# Substitutions in a minibinder against an HTH merR-type domain-containing protein

Our target was an HTH merR-type domain-containing protein.

Target sequence: MLTFTRGKLSKMSGVHIETIRFYENEGVLPEPKRAHNGYRLYDKKYVLMLSFITEARKLDFSLKEIREIIKSLFEKQSKTEAEQLLEQKVEDIQHSIQELKKRKAAIQLLTKQTIANIS

Starting binder sequence: DDEEELIEIAIQAALVRLEIHINQIALLNAQEDGDDDGEEAIQLRIAIRRLQRRLRRLERRERRLRRRIRRRQQ

Computed backbone of the complex, before any changes:
């Protein structure tokens, strides 16, 4: 049952303290338990949640999307719901890739037609 | 297209990392509830190991593609 301060959480996760506070204020990170002296008690789950947030931000997940996944894991303790939300985003990403491939092919065809008309 | 395949592999690897995080958090939840030797925790550990193997395979493919792209550019 190792707990640590926000400062140590920042060092362990590589996420700046001000960014951690921002996520807490936005409701992305759930409110931690507090010690007898009033200090916030973060545990290993918070390191994993910050790692998840960092990776999801790289994939252009919105803060709202991230909040819903974390809420399902932390408050509802529903791995199934969290995975369904992730799968929905995966489908969106796959669709976007398909649309970009179609756009690339169309541009390549126009380039070939232009070269042939010049010749 | 090697560059397109590299992008697809990078996205797949990132998504597998997210799935690993979900299962790791779920495992910590089960352990907190006193079920760390229970069936759910065992299944979660198995799932995490399978995902970690998949991630390692994706990362190996990524390195091979990057080497191939570099050779073509020389």
């Amino acid at each position: 049952m190792l707990t640590f301060t926000r400062g140590k959480l920042s060092k362990m996760s590589g996420v700046h303290i001000e960014t951690i506070r921002f996520y807490e204020n936005e409701g992305v990170l759930p409110e931690p338990k507090r010690a007898h002296n009033g200090y916030r008690l973060y545990d290993k789950k918070y390191v994993l949640m910050l790692s998840f947030i960092t990776e999801a931000r790289k994939l252009d997940f919105s803060l709202k999307e991230i909040r819903e996944i974390i809420k399902s894991l932390f408050e509802k303790q529903s791995k199934t719901e969290a995975e369904q939300l992730l799968e929905q985003k995966v489908e969106d990403i796959q669709h976007s890739i398909q649309e970009l491939k179609k756009r690339k092919a169309a541009i390549q065809l126009l380039t070939k037609q232009t070269i042939a008309n010049i010749s | 297209d090697d560059e397109e395949e590299l992008i697809e592999i990078a996205i797949q690897a990132a998504l597998v990392r997210l799935e690993i995080h979900i299962n790791q958090i779920a495992l910590l939840n089960a352990q907190e509830d006193g079920d760390d030797d229970g069936e759910e925790a065992i299944q979660l550990r198995i799932a995490i190991r399978r995902l970690q193997r998949r991630l390692r395979r994706l990362e190996r493919r990524e390195r091979r593609l990057r080497r191939r792209i570099r050779r073509r550019q020389q």

Nobody measured binding here; every structure and outcome we will discuss is a computed prediction.

## 1. H21N and E32Q

We begin with two binder substitutions, H21N and E32Q, which left predicted binding unchanged. Asn21 kept histidine's contact with target Phe52 and hydrogen-bonded to target Ser51. Gln32 traded a salt bridge to target Lys45 for a hydrogen bond. Both positions kept their partners, and the starting design remained the parent sequence.

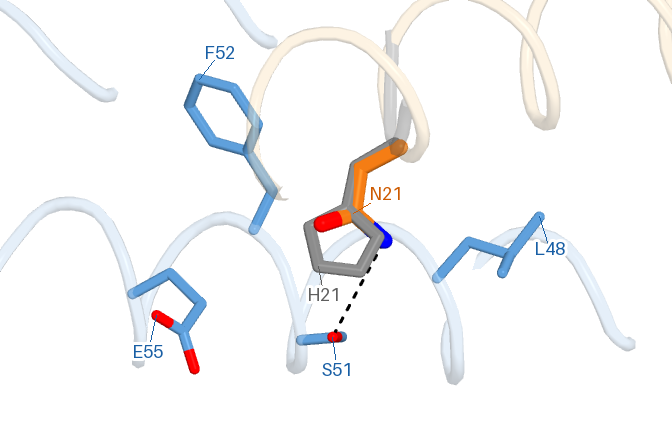
H21N is shown with the old side chain gray, the new one orange, and target Leu48, Ser51, Phe52 and Glu55 blue. The close-ups each come from a single predicted structure, whose polar contacts are dashed; the text goes by what most predictions agree on, which may be fewer bonds.

## 2. L18V and D33M

L18V with D33M gave a poorer predicted binder. Leu18 had nestled among target Phe52, Glu55, Ala56, Phe61 and Leu86, and the shorter valine lost Ala56 and Phe61. Position 33 only grazed the target either way, so an underfilled hydrophobic pocket seemed the likelier cause.

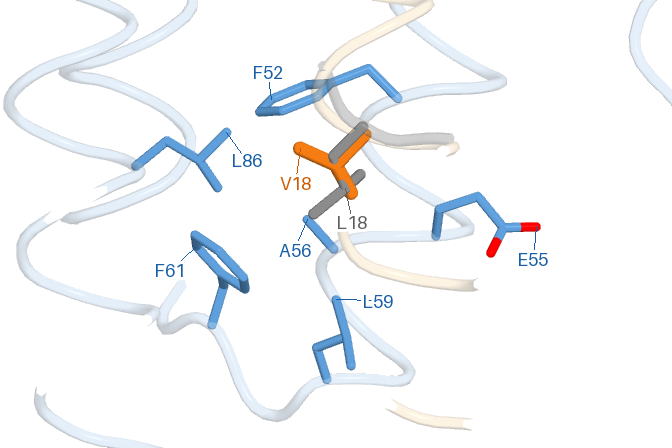
Here is L18V among target Phe52, Ala56, Phe61 and Leu86.

## 3. D1A and L18Y

D1A with L18Y was predicted to destabilize the complex severely. Binder residue 1 had hardly engaged the target. Tyr18 hydrogen-bonded to the backbone of target Ala82 but lost Glu55 and Ala56, while binder Ile22 lost target Phe52 and Leu86. The bulky ring probably disturbed the surrounding packing.

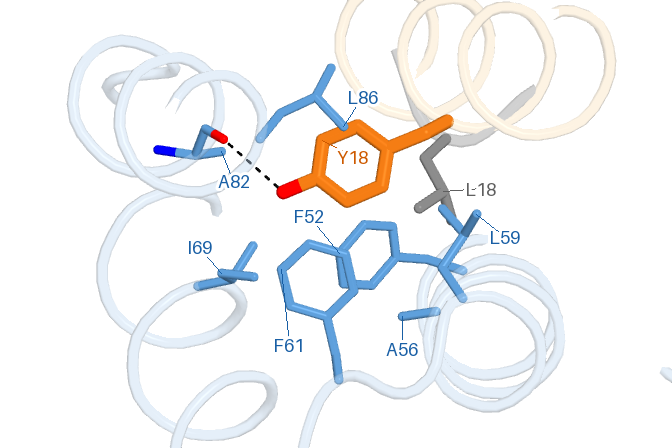
L18Y appears with target Phe52, Phe61, Ala82 and Leu86.

## 4. E19R and I22V

Together, E19R and I22V were predicted to be neutral. Glu19 had sat near the like charge of target Glu83, whereas arginine formed a salt bridge with target Glu87. Val22 held target Phe52 and Leu73 but gave up Ala82 and Leu86. A gain and a loss may have cancelled.

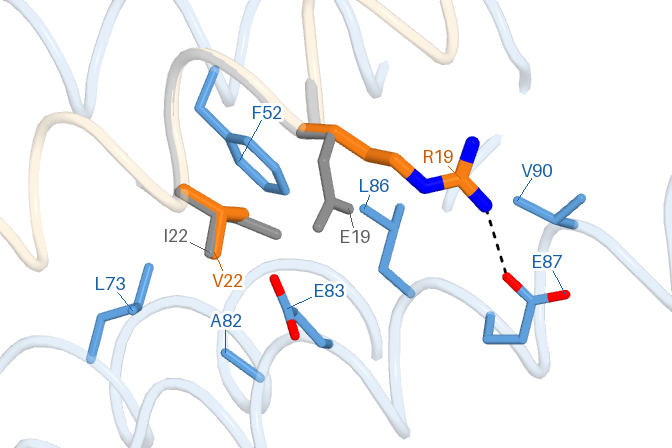
I22V and E19R are drawn with target Phe52, Leu73, Glu83 and Glu87.

## 5. I22L

With I22L alone, predicted binding was reduced. Leucine kept target Leu73 and Ala82 but exchanged the hydrophobic Phe52 and Leu86 for the charged Lys79 and Glu83. Recall that valine had kept Phe52: branching near the backbone, which it shares with isoleucine, may have suited this site.

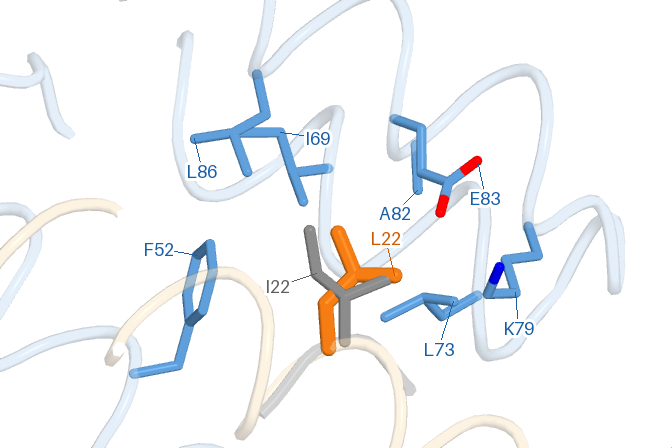
We see I22L amid target Phe52, Lys79, Glu83 and Leu86.

## 6. E32S

E32S made no appreciable difference to predicted binding. The short serine only brushed target Lys45, and the salt bridge disappeared. That pairing was apparently dispensable, as salt bridges can be when water competes for them.

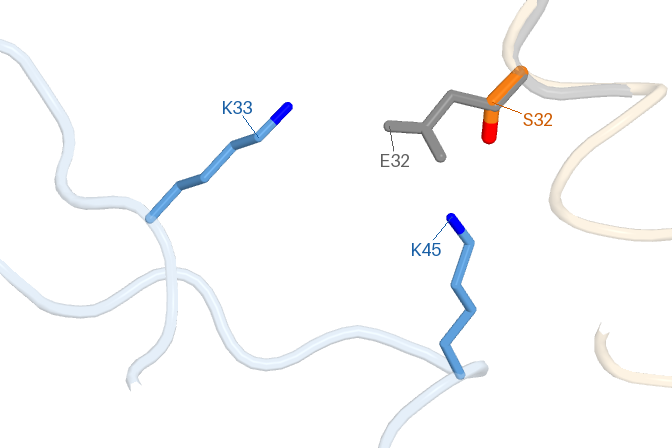
E32S is shown beside target Lys33 and Lys45.

## 7. E8L and E32L

The design carrying E8L and E32L was computed to be unfavorable. Position 8 went from skimming target Lys101 to resting against target Ile97, and Leu32 lost the salt bridge to target Lys45. Serine had lost that bridge without penalty, so the contacts did not readily explain this result.

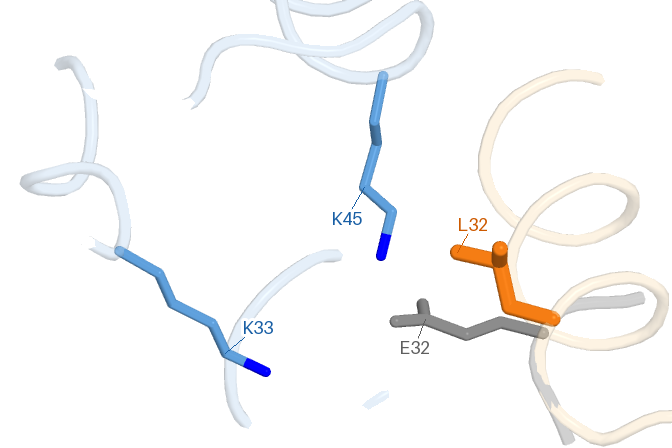
This view shows E32L with target Lys33 and Lys45.

## 8. Q24I

Q24I was predicted to be neutral. Isoleucine leaned on target Leu48, as glutamine had. Binder His21 gained contacts while binder Ile25 and Leu28 lost some, suggesting that the packing had merely been redistributed.

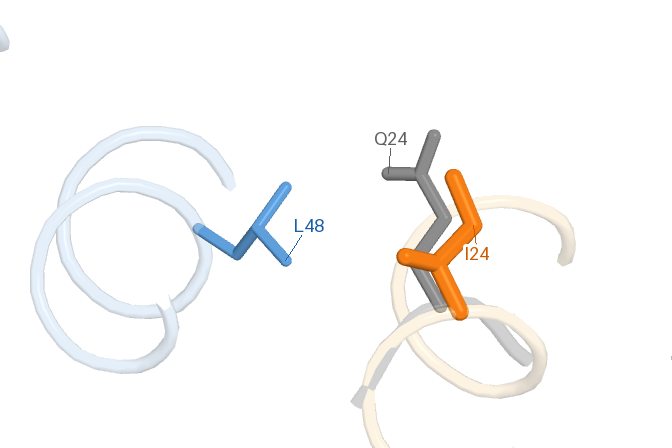
Q24I appears next to target Leu48.

## 9. L15Y and L18M

After L15Y and L18M, predicted binding was about the same. Tyr15 stayed on target Val90 and swapped target Leu59 for Leu86. Notice that Met18 kept all of leucine's partners, presumably because its flexible, nonpolar chain could follow the pocket. The parent sequence was still the starting design.

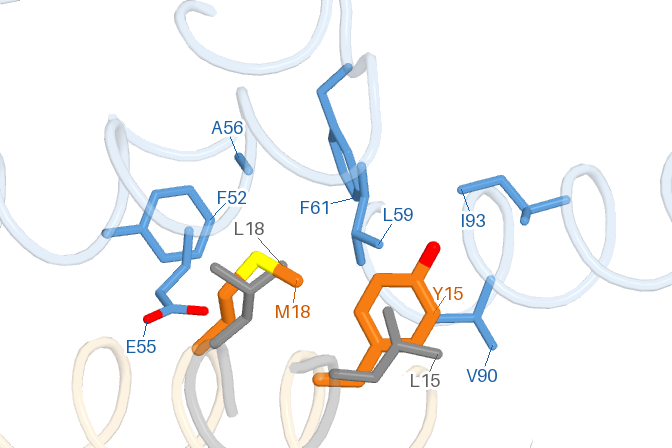
L18M and L15Y are shown with target Phe52, Leu59, Phe61 and Val90.

## 10. L18Y and L28Q

Combining L18Y with L28Q produced a far poorer predicted binder. Leu28 had lain against target Lys44, Lys45 and Leu48, but this design could not be placed reliably, leaving no new contacts to interpret. Both tyrosine designs fared badly, which cast suspicion on Tyr18 without isolating it.

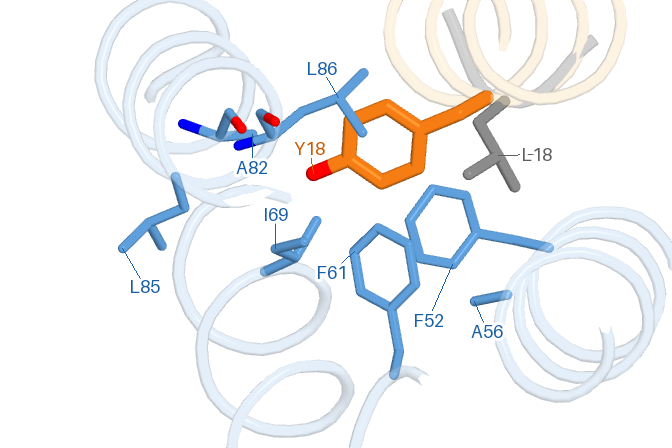
L18Y, laid onto the parent's pose, is drawn with target Phe52, Phe61 and Leu86.

## 11. N29G

N29G was predicted to be deleterious. Asn29 had hydrogen-bonded to the target's Lys45 and Leu73 backbone and touched its Gln77. Glycine kept no steady contact, and its flexibility may also have weakened the binder's first helix.

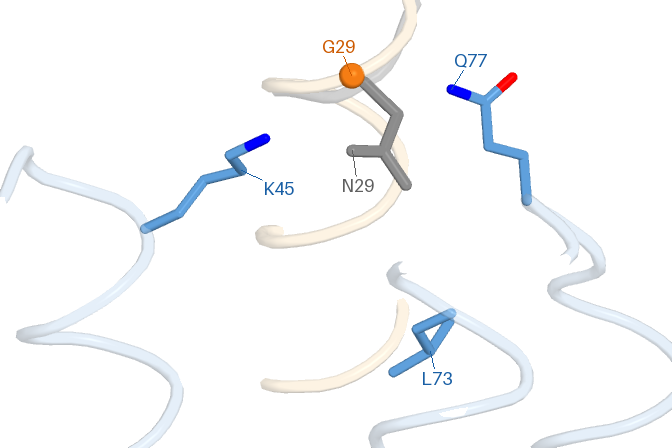
Here is N29G near target Lys45, Leu73 and Gln77.

## 12. A14I

A14I was predicted to stabilize the complex. Alanine had reached only target Leu59; isoleucine also reached Glu55 and Lys58, plausibly covering the nonpolar stems of those charged residues. Binder Ile11 settled against target Leu59, and binder Glu4 and Arg17 gained salt bridges to target Lys101 and Glu55, respectively. This design became the parent sequence.

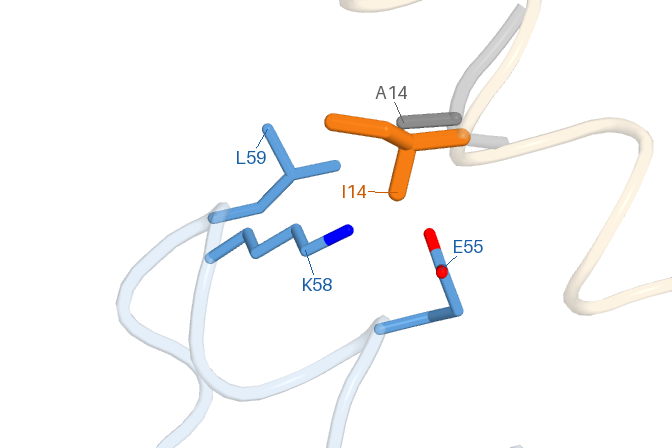
A14I is shown with target Glu55, Lys58 and Leu59.

## 13. N29Y

On that background, N29Y left predicted binding unchanged. Tyrosine gave up asparagine's hydrogen bonds but lay against target Lys45, Phe74 and Gln77 and hydrogen-bonded to the Phe74 backbone. One set of interactions seemingly compensated for the other.

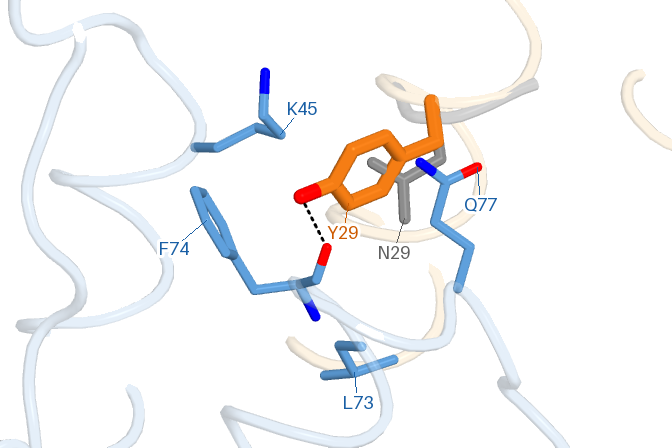
We see N29Y with target Lys45, Leu73, Phe74 and Gln77.

## 14. I11T and I14L

I11T with I14L was computed to be unfavorable. The smaller, polar Thr11 scarcely reached target Leu59. Leu14 lost target Glu55, and so did the salt bridge from binder Arg17. Either substitution could have loosened this patch.

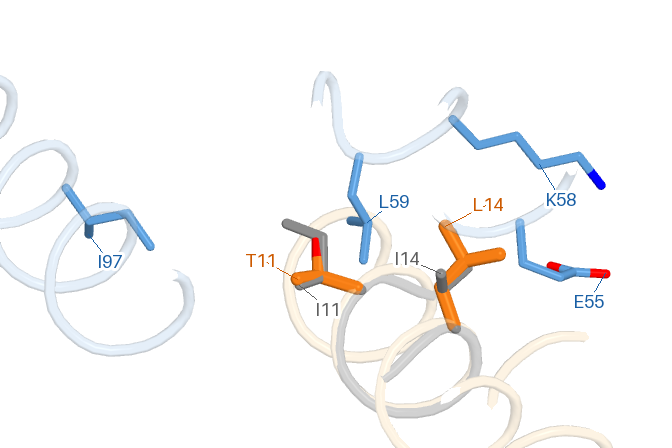
I14L and I11T appear with target Glu55, Lys58 and Leu59.

## 15. E19V

Predicted binding held steady with E19V. Valine removed the like-charge pairing with target Glu83 but made only glancing contacts, and binder Asn23 lost its hydrogen bond to target Lys79. Those losses may have offset any relief from repulsion.

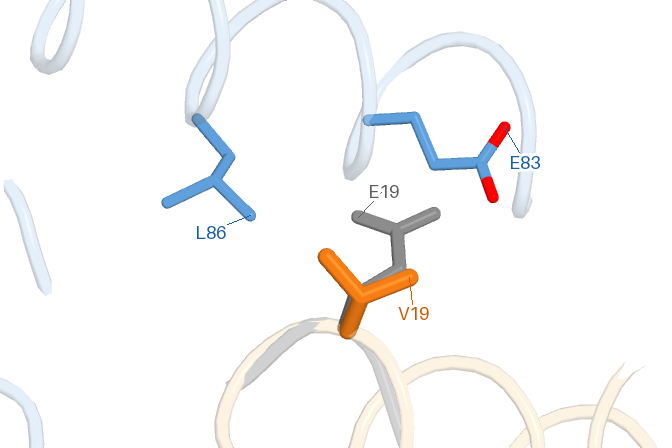
E19V is drawn beside target Glu83 and Leu86.

## 16. L18M and H21L

With L18M and H21L, predicted binding was improved. Met18 kept its pocket partners except target Leu86, while Leu21 added target Leu48 to histidine's Ser51 and Phe52. Methionine had appeared earlier in a neutral design, so hydrophobic packing by Leu21 seemed the likelier contributor, although neither substitution was tried alone. Both entered the parent sequence.

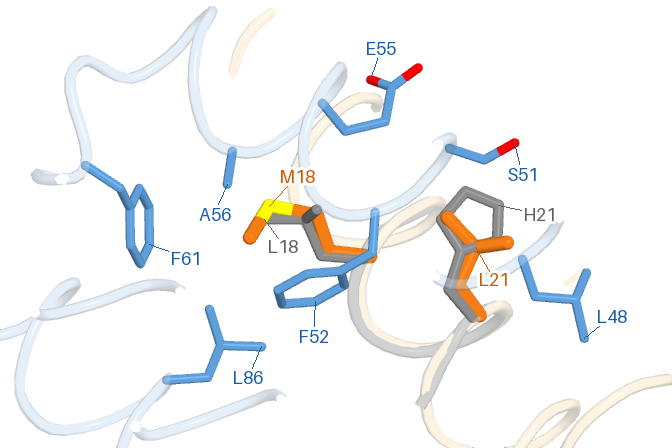
L18M and H21L are shown among target Leu48, Ser51, Phe52 and Phe61.

## 17. I7L and N29F

I7L with N29F was predicted to be neutral, and neither was kept. Position 7 had no lasting target contact before or after. Phe29 lay against target Lys45, Phe74 and Gln77, suggesting that ring packing could stand in for asparagine's hydrogen bonds.

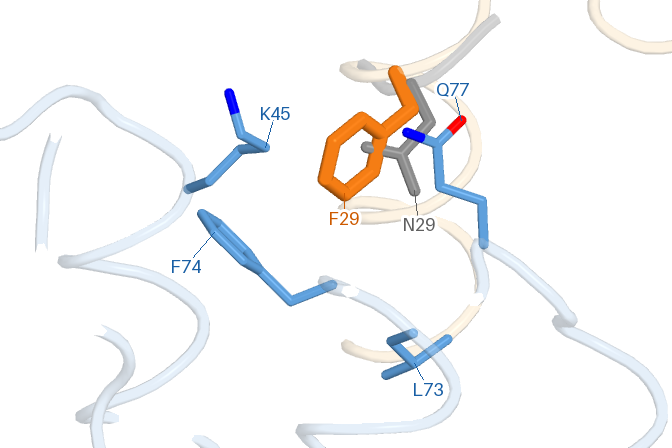
N29F appears with target Lys45, Phe74 and Gln77.

## What the predictions favored

The best design was the sixteenth, carrying A14I, L18M and H21L, and it was a far better predicted binder than the start.

Final binder sequence: DDEEELIEIAIQAILVRMEILINQIALLNAQEDGDDDGEEAIQLRIAIRRLQRRLRRLERRERRLRRRIRRRQQ

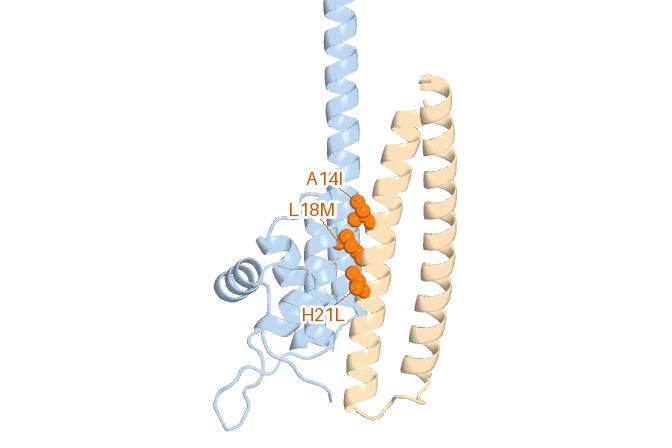
The final complex shows the target pale blue, the binder pale orange, and the A14I, L18M and H21L side chains as orange spheres.

So what did this target want? The predictions favored a largely hydrophobic face along the binder's first helix. At its center, binder position 18 suited leucine or methionine against target Phe52, Ala56 and Phe61. Binder Leu21 and Ile22 also met Phe52, and binder Ile25 and Leu28 extended the face over target Leu48. Toward the other end, binder Ile11, Ile14 and Leu15 gathered around target Leu59.

Binder position 29 seemed to need a side chain that reached the target, whether amide or aromatic. Charge appeared less important at binder positions 19 and 32, where it could be removed without predicted cost.

The predictions argued against leucine at binder position 22 and glycine at 29. From paired substitutions, and so with less certainty, they also disfavored valine and especially tyrosine at 18, threonine at 11 with leucine at 14, and leucines at both 8 and 32. Hydrophobicity alone was not enough: the favored side chains also had the length and branching to fit their sites.